Client: The target is a bacterial acylphosphatase, with this sequence: MAIKKKTVKVSHRAHVFYAGRVQGVGFRYTAEKIALEIGLVGWVKNLPDNRVEIVCEGSAVQIQKFLEGIKTSFLGPYIKKVTCNWEKPIGQFKDFSVEFCC
The starting antibody Fv is: VH: QVQLVQSGAEVKKPGASVKVSCKASGYTFTSYAMNWVRQATGQGLEWMGWILPNIGDTGYAQKFQGRVTMTRNTSISTAYMELSSLRSEDTAVYYCARSLNQIFLTLIGYWGQGTTVTVSS VL: QSVLTQPPSVSAAPGQKVTISCSGSSSLIRFILVSWYQQLPGTAPKLLIYDNNKRPSGIPDRFSGSKSGTSATLGITGLQTGDEADYYCGTTDLDDEPILVFGGGTKLTVL

Folding the sequences together gives this model.
């Protein structure tokens, strides 16, 4: 399946951390899928402390839909804590990608 | 404990401005949206807008666009709402209200005690 | 005028059950997640229900919420005289920016 770049109106940025049994369960692939469906840009990666880190940019509503989509997906039961920090957008992302720590 | 403590009652004349303060404690002030909601006597709740204290970004209800300004001072964990060009129909109790969580800006979880603003000639 | 419609008042005797409705427009984007607030006389509102049916810590389970389509319902069982208050539903109405819309409120009288 070819993923076409979608036009994104970037007004907000969220920096998000997930704790729980969140690595090795398809988290990053699922997050990427949902972000691309909504049209968000940014990235997701595993952290060495077993958390998952996401940076995403788009509208505040798009970001909220994305985070709700993760919570209501099969990932929801694996998540024990979410930390979300709203930040000024940087505007440097063109796509949403899976990143690797090391 | 989350606490939101608002400034005292105000009496204003039509055409004046009012600035209500909301001092937050018991949580990280910059991590949660602060909303402002008003209620005229015997009337329902009316949402006015939100501020993201970390970055100062705001979203205002269209009814108040151009008359309301929401600000904050992060060093003293205090949010402010200023309403200009006051009319008698602006007489109400004004509440600051913190979001329940860090994600949903307008899901209110905690309320200040309210500030009565009376606009009379 | 609110786009969320609530009955202006409801009443029931102590120990009984009451429901309070909240109806939105046929546009489902305005009725995504519903919250309920209780306002006791002379006090600030308090969150009772969020995410349609969840209770924050300290809210007894005799308060319940449900949602179907563009309609939401607050249920209160085992009514107590201390439940006499105004009850408001709220929801985010979204396009590109979050806003909050309240229902008109429902006065509960416990007779």
């Amino acid at each position: 399946m070819a993923i076409k770049k979608k036009t994104v109106k970037v007004s907000h940025r969220a920096h998000v951390f997930y704790a729980g049994r969140v690595q090795g369960v398809g988290f990053r692939y699922t997050a990427e899928k949902i972000a691309l469906e909504i049209g968000l840009v940014g990235w997701v990666k595993n952290l060495p402390d077993n958390r998952v880190e996401i940076v995403c940019e788009g509208s505040a509503v798009q970001i909220q839909k994305f985070l709700e989509g993760i919570k209501t997906s099969f990932l929801g039961p694996y998540i024990k804590k979410v930390t979300c920090n709203w930040e000024k957008p940087i505007g440097q992302f063109k796509d949403f990608s899976v990143e690797f720590c090391c | 404990q989350v606490q939101l403590v608002q400034s005292g009652a105000e009496v204003k004349k039509p055409g004046a401005s009012v600035k209500v303060s909301c001092k937050a404690s018991g949580y990280t002030f910059t991590s949660y949206a602060m909303n402002w909601v008003r209620q005229a006597t015997g009337q329902g709740l009316e949402w006015m807008g939100w501020i993201l204290p970390n970055i100062g970004d705001t979203g205002y209800a269209q009814k108040f666009q151009g008359r309301v300004t929401m600000t904050r001072n992060t060093s003293i964990s205090t949010a402010y709402m200023e309403l200009s060009s006051l009319r008698s129909e602006d007489t109400a109790v004004y509440y600051c209200a913190r979001s329940l969580n860090q994600i949903f800006l307008t899901l209110i979880g905690y309320w200040g005690q309210g500030t009565t603003v009376t606009v009379s000639s | 005028q609110s786009v969320l419609t609530q009955p202006p008042s409801v009443s029931a005797a102590p120990g009984q059950k009451v429901t309070i409705s909240c109806s939105g427009s046929s546009s489902l984007i305005r009725f995504i997640l519903v919250s309920w607030y209780q306002q006791l006389p002379g006090t600030a509102p308090k969150l009772l229900i969020y995410d349609n049916n969840k209770r924050p810590s300290g809210i007894p389970d005799r308060f319940s919420g449900s949602k179907s389509g563009t309609s939401a319902t607050l249920g209160i069982t085992g009514l107590q005289t201390g439940d006499e208050a105004d009850y408001y539903c709220g929801t985010t109405d979204l396009d590109d920016e979050p806003i909050l819309v309240f229902g008109g409120g429902t006065k509960l009288t416990v007779l």

Consultant: All the structures and outcomes here come from computed models of the interface, and none is measured.

Client: Numbering each chain sequentially, what does D to W at position 95 of VL do?

Consultant: Computed binding goes up sharply, and this variant becomes the current lead. Both side chains, in CDR-L3, only graze target V61, so the benefit may be indirect. VL R30 gains a salt bridge to target E68, VL I32 packs against that same glutamate, and VH Q102 reaches target T83.

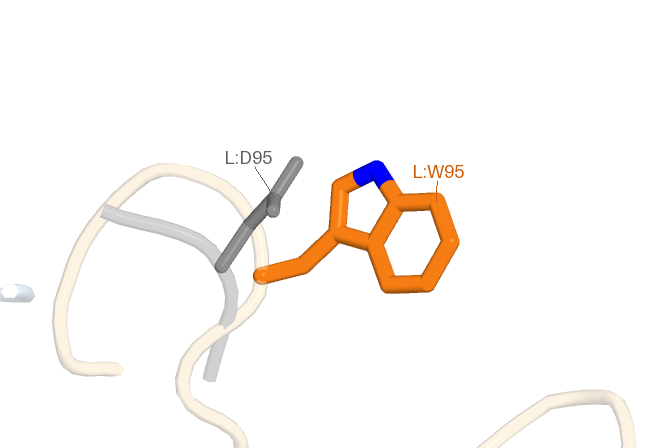
D to W at VL position 95, with the old binder overlaid on the new pose: old side chain gray, new orange, and no target residue (otherwise blue) near enough to draw. Throughout, dashed lines are the polar contacts of just the one model drawn; some don't hold up in repeat predictions, and the text doesn't count them.

Client: What about R to K at position 30 of VL?

Consultant: Predicted affinity is much lower. Lysine keeps the charge in CDR-L1 but loses the salt bridge to target E68, which probably needs arginine's longer reach and broader charged tip.

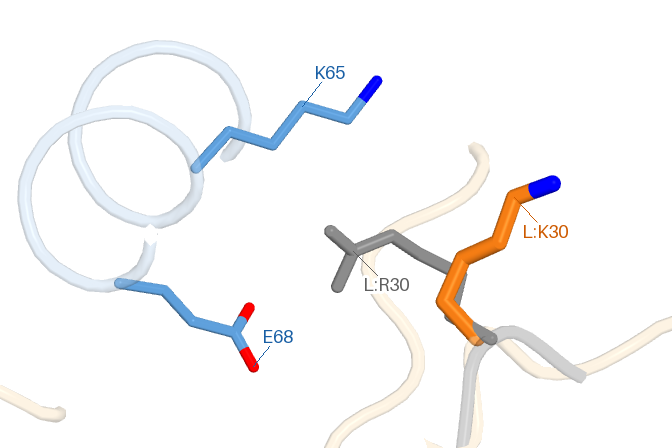
R to K at VL position 30, with target K65 and E68.

Client: And W to Y at position 95 of VL?

Consultant: It is far inferior by the score. Tyrosine also just brushes target V61, but VH W50 and Q102 lose their packing against target A60 and T83, and VH I103 loses its backbone hydrogen bond to target Q64. The larger ring may help seat the whole Fv.

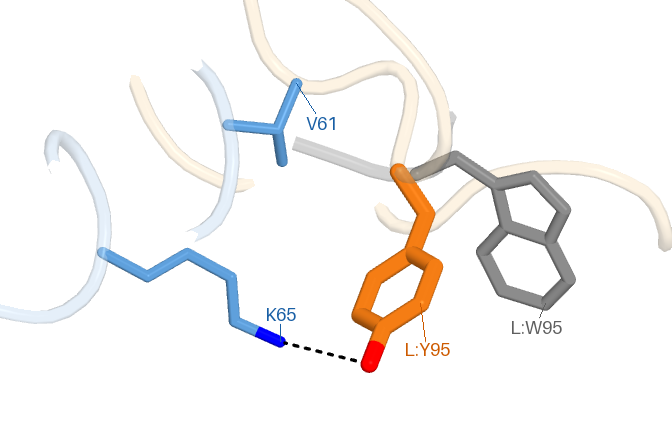
W to Y at VL position 95, with target V61 and K65.

Client: Suppose VH takes W to V at position 50 and L to Q at position 105.

Consultant: Computed binding goes down steeply. In the current lead, VH W50 covers target A60 and VH L105 lies against target Q64 and W86, while the variant has no reliable pose. Lost hydrophobic packing is a likely cause, though neither swap can be singled out.

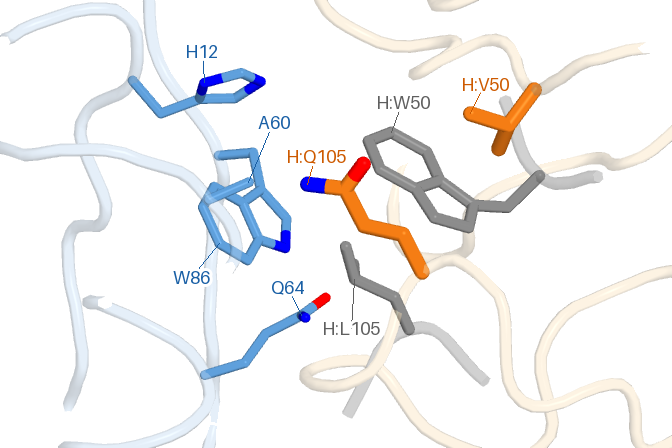
W to V at VH position 50 and L to Q at VH position 105, with target H12, A60, Q64 and W86.

Client: How does I to V at position 103 of VH fare?

Consultant: Predicted affinity is higher, making this the current lead. The CDR-H3 valine keeps the backbone hydrogen bond to target Q64 and still nestles against target L67, V82 and C84. VL K54 no longer sits close to target K71, so the smaller residue may allow a fit with less charge repulsion.

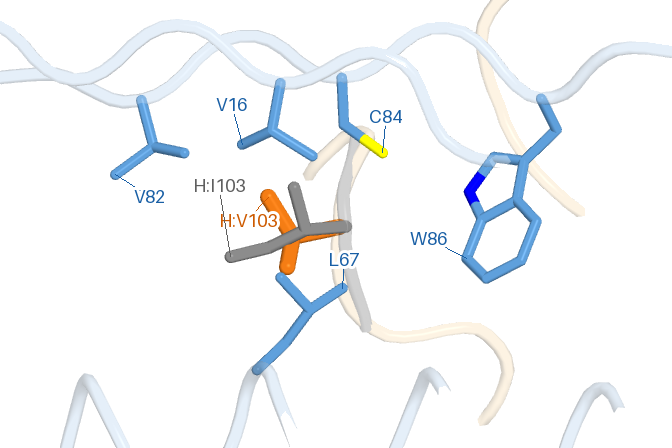
I to V at VH position 103, with target L67, V82 and C84.

Client: And L to I at position 52 of VH?

Consultant: Computed binding is essentially unchanged, so leucine stays. Either isomer rests against target W86 from CDR-H2, suggesting that the branch point matters little.

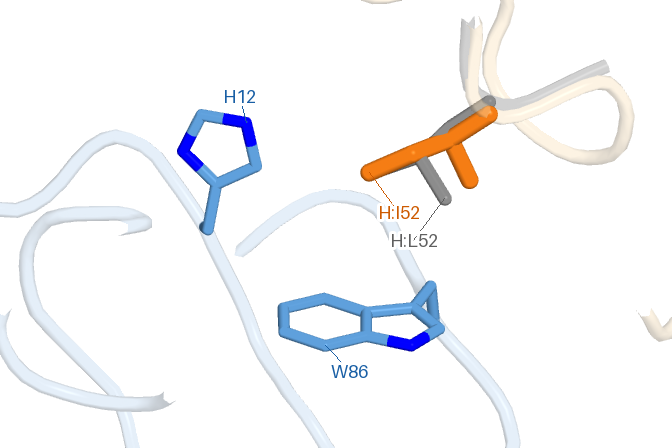
L to I at VH position 52, with target H12 and W86.

Client: What of N to S at position 54 of VH?

Consultant: The two are about level by the score, and asparagine is kept. Serine's hydroxyl can stand in for the amide, and the hydrogen bond to the backbone of target W86 remains.

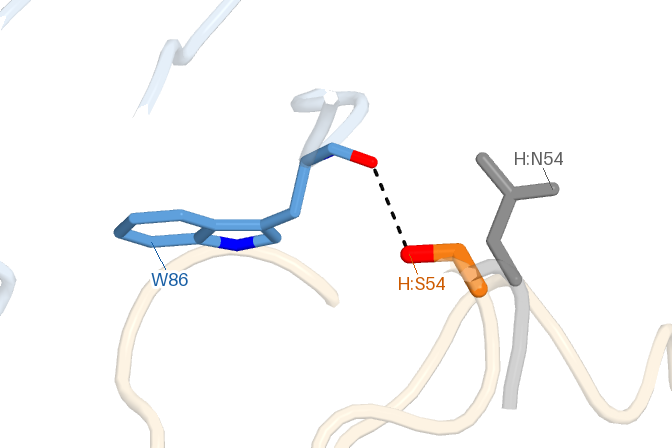
N to S at VH position 54, with target W86.

Client: What if L to V at position 105 of VH comes with L to R at position 94 of VL?

Consultant: Predicted affinity is far lower. VH L105 normally contacts target Q64 and W86, and VL L94 lies along target V61, Q64 and K65. With both replaced, no dependable pose emerges, and this variant cannot apportion the loss.

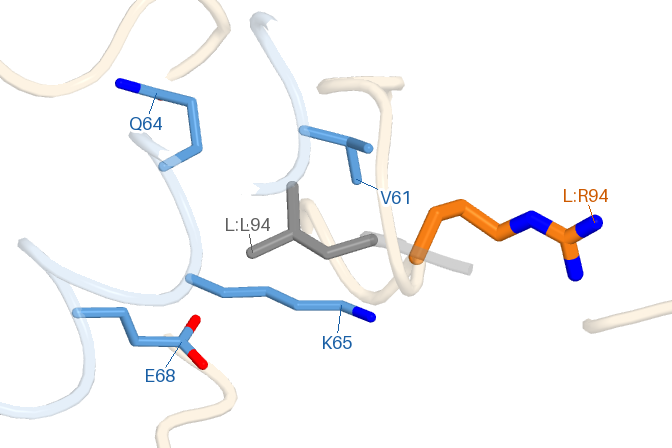
L to R at VL position 94, overlaid on the earlier design's pose, with target V61, Q64, K65 and E68.

Client: How about F to L at position 104 of VH?

Consultant: Computed binding goes down. The CDR-H3 ring spans L67, E68 and K71 on the target helix, whereas leucine only skims target Q64 and K71. VL L94 also loses target V61, and VL K54 again approaches the like charge of target K71.

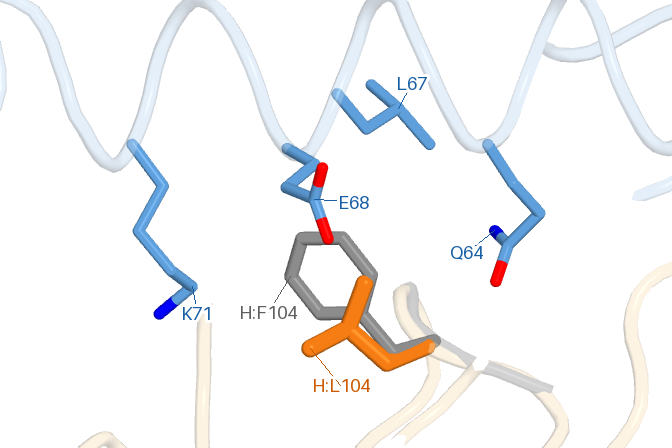
F to L at VH position 104, with target Q64, L67, E68 and K71.

Client: And L to S at position 105 of VH?

Consultant: By the score it is greatly inferior, and the Fv cannot be placed with confidence. Serine is presumably too small and polar to fill leucine's space between target Q64 and W86.

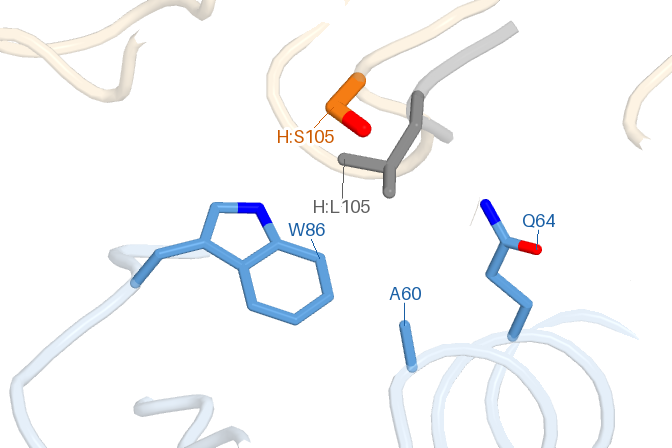
L to S at VH position 105, with target A60, Q64 and W86.

Client: What happens with Q to Y at position 102 of VH?

Consultant: Computed binding goes down a long way. Glutamine fastens CDR-H3 to a target strand, hydrogen bonding to the backbone of target C84 while its own backbone bonds to target W86. Tyrosine yields no trustworthy pose, perhaps because a bulky ring cannot reproduce the amide's geometry.

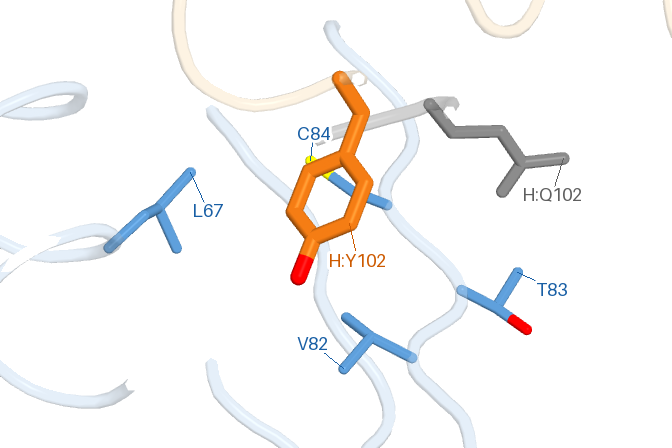
Q to Y at VH position 102, with target L67, V82, T83 and C84.

Client: And N to Q at position 54 of VH?

Consultant: Predicted affinity holds about steady, and the current lead stands. The longer amide loses the hydrogen bond to target W86's backbone, which suggests that bond contributes little.

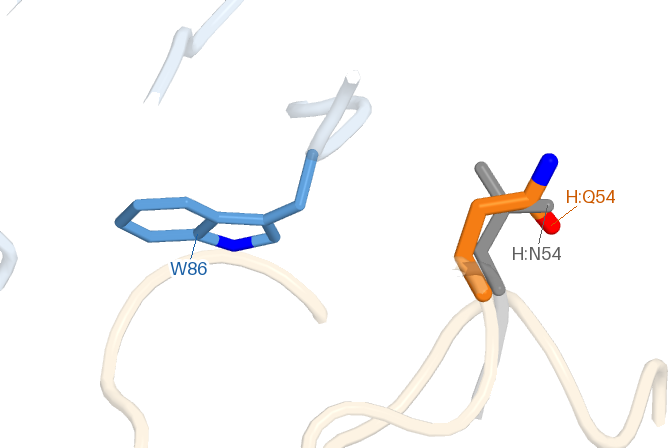
N to Q at VH position 54, with target W86.

Client: Take V to F at position 103 of VH together with I to R at position 32 of VL.

Consultant: That pair is far inferior by the score. VH F103 keeps target L67 and C84 but loses target V82 and the bond to target Q64. VL R32 finds no stable partner despite its charge, and both the packing and VL R30's salt bridge at target E68 disappear. VH W50 and L105 lose packing too. Either larger residue could be crowding the interface.

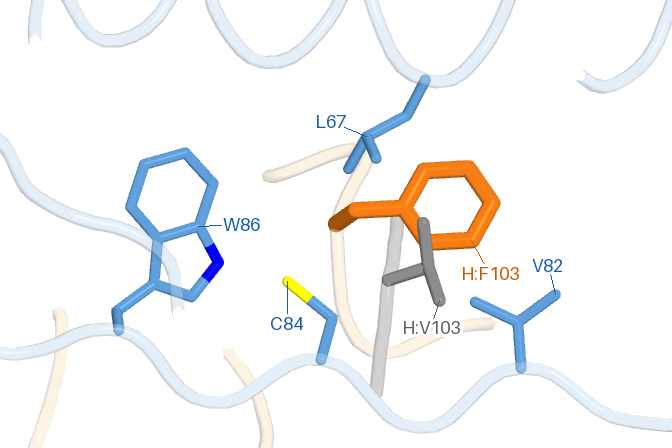
V to F at VH position 103, with target L67, V82, C84 and W86.

Client: What does L to G at position 33 of VL do?

Consultant: Predicted affinity is lower. Glycine has no side chain to lay against target T72. VL R30's salt bridge also goes, as does packing by VH W50 on target A60 and VL D51 on target K71, possibly because CDR-L1 loosens.

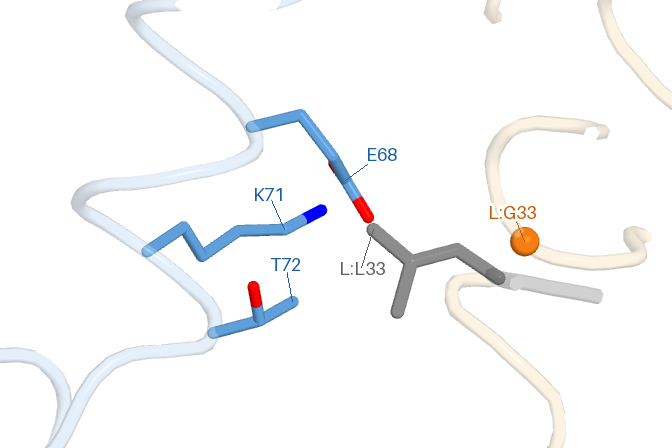
L to G at VL position 33, with target E68, K71 and T72.

Client: And F to M at position 104 of VH?

Consultant: This one is inferior by the score. Flexible methionine settles against target Q64 and E68 but gives up target L67 and K71, and VL D51 stops packing against that lysine.

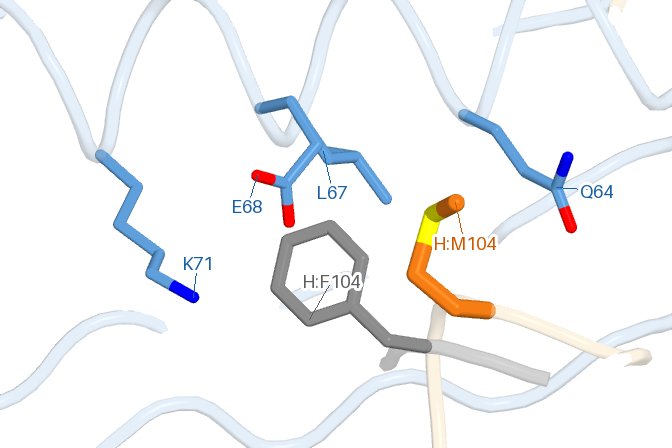
F to M at VH position 104, with target Q64, L67, E68 and K71.

Client: What about F to I at position 104 of VH?

Consultant: Computed binding goes down here too. Isoleucine hardly reaches target Q64 and K71, VH L105 and VL L94 lose some packing, and VL K54 nears target K71. With leucine and methionine also falling short, the helix seems to favor a broad, flat ring over hydrophobicity alone.

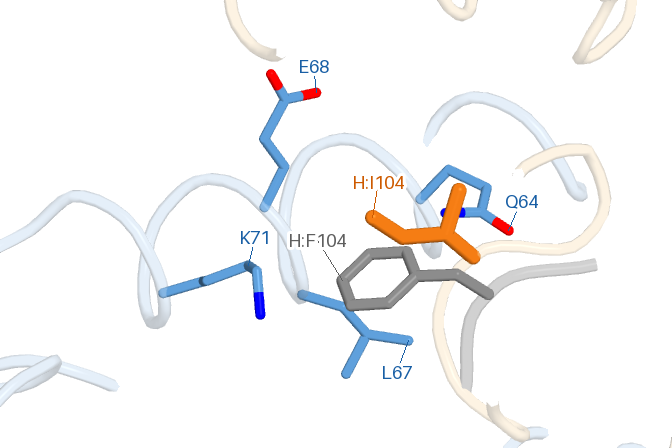
F to I at VH position 104, with target Q64, L67, E68 and K71.

Client: How does L to R at position 94 of VL do by itself?

Consultant: Predicted affinity is much lower. Leucine fits against target V61, Q64 and K65, while arginine makes only glancing contact, plausibly repelled by that lysine. VH W50 loses target A60, and VH V103 loses target Q64 and V82. This swap could account for the earlier paired loss, so valine's own effect at VH position 105 is unknown.

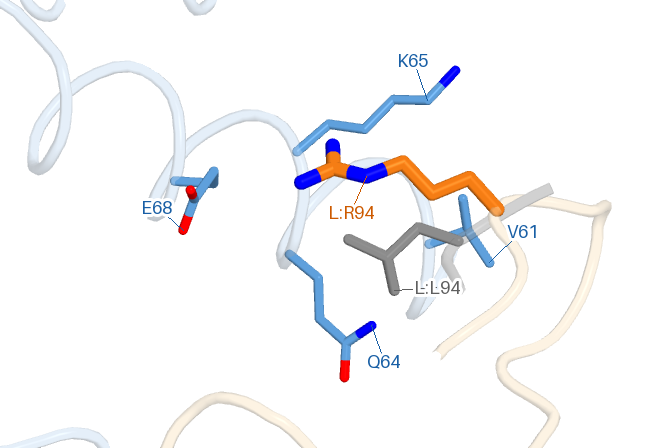
L to R at VL position 94, with target V61, Q64, K65 and E68.

Client: And D to S at position 57 of VH with P to V at position 98 of VL?

Consultant: Computed binding goes up, and both swaps enter the current lead. VH S57 keeps the hydrogen bond to target H12 and adds packing there, while VL V98 covers target A60, V61 and Q64 as proline does. VL L94 gains target E68, and VL W95 gains a backbone hydrogen bond to target K65. Removing proline may let CDR-L3 settle closer, but the credit cannot be divided.

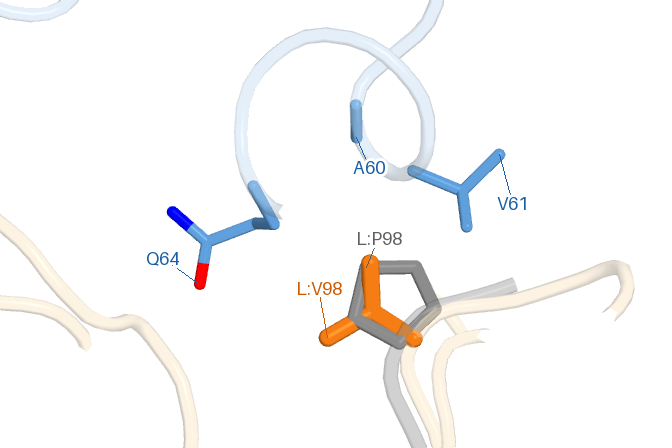
P to V at VL position 98, with target A60, V61 and Q64.

Client: Which design is best overall?

Consultant: That last variant, carrying VH S57 and V103 with VL W95 and V98. Its predicted affinity is far higher than the starting design's, and its interface is modelled with confidence. Its sequence is: VH: QVQLVQSGAEVKKPGASVKVSCKASGYTFTSYAMNWVRQATGQGLEWMGWILPNIGSTGYAQKFQGRVTMTRNTSISTAYMELSSLRSEDTAVYYCARSLNQVFLTLIGYWGQGTTVTVSS VL: QSVLTQPPSVSAAPGQKVTISCSGSSSLIRFILVSWYQQLPGTAPKLLIYDNNKRPSGIPDRFSGSKSGTSATLGITGLQTGDEADYYCGTTDLWDEVILVFGGGTKLTVL

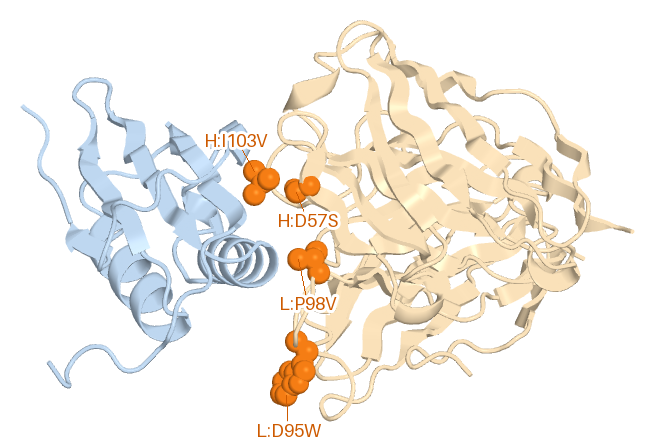
The final complex, with the target pale blue, the binder pale orange and side chains that differ from the start as orange spheres.

Client: So what does this target want from a binder?

Consultant: The predictions favor a closely fitted CDR-H3 in VH: glutamine at 102 to bond with the target strand, compact valine at 103 against target L67 and V82, phenylalanine at 104 along the helix, and leucine at 105 between target Q64 and W86. In VL they favor arginine at 30 for target E68, leucines at 33 and 94, and tryptophan at 95, with VL V98 and VH S57 helping as a pair. VH positions 52 and 54 tolerate the conservative swaps tried.

They argue against losing the ring at VH 104, putting tyrosine at VH 102, shrinking VH 105 or VL 33, and placing arginine at VL 94 near target K65. Even lysine at VL 30 or tyrosine at VL 95, mild as they look, carries a large predicted cost.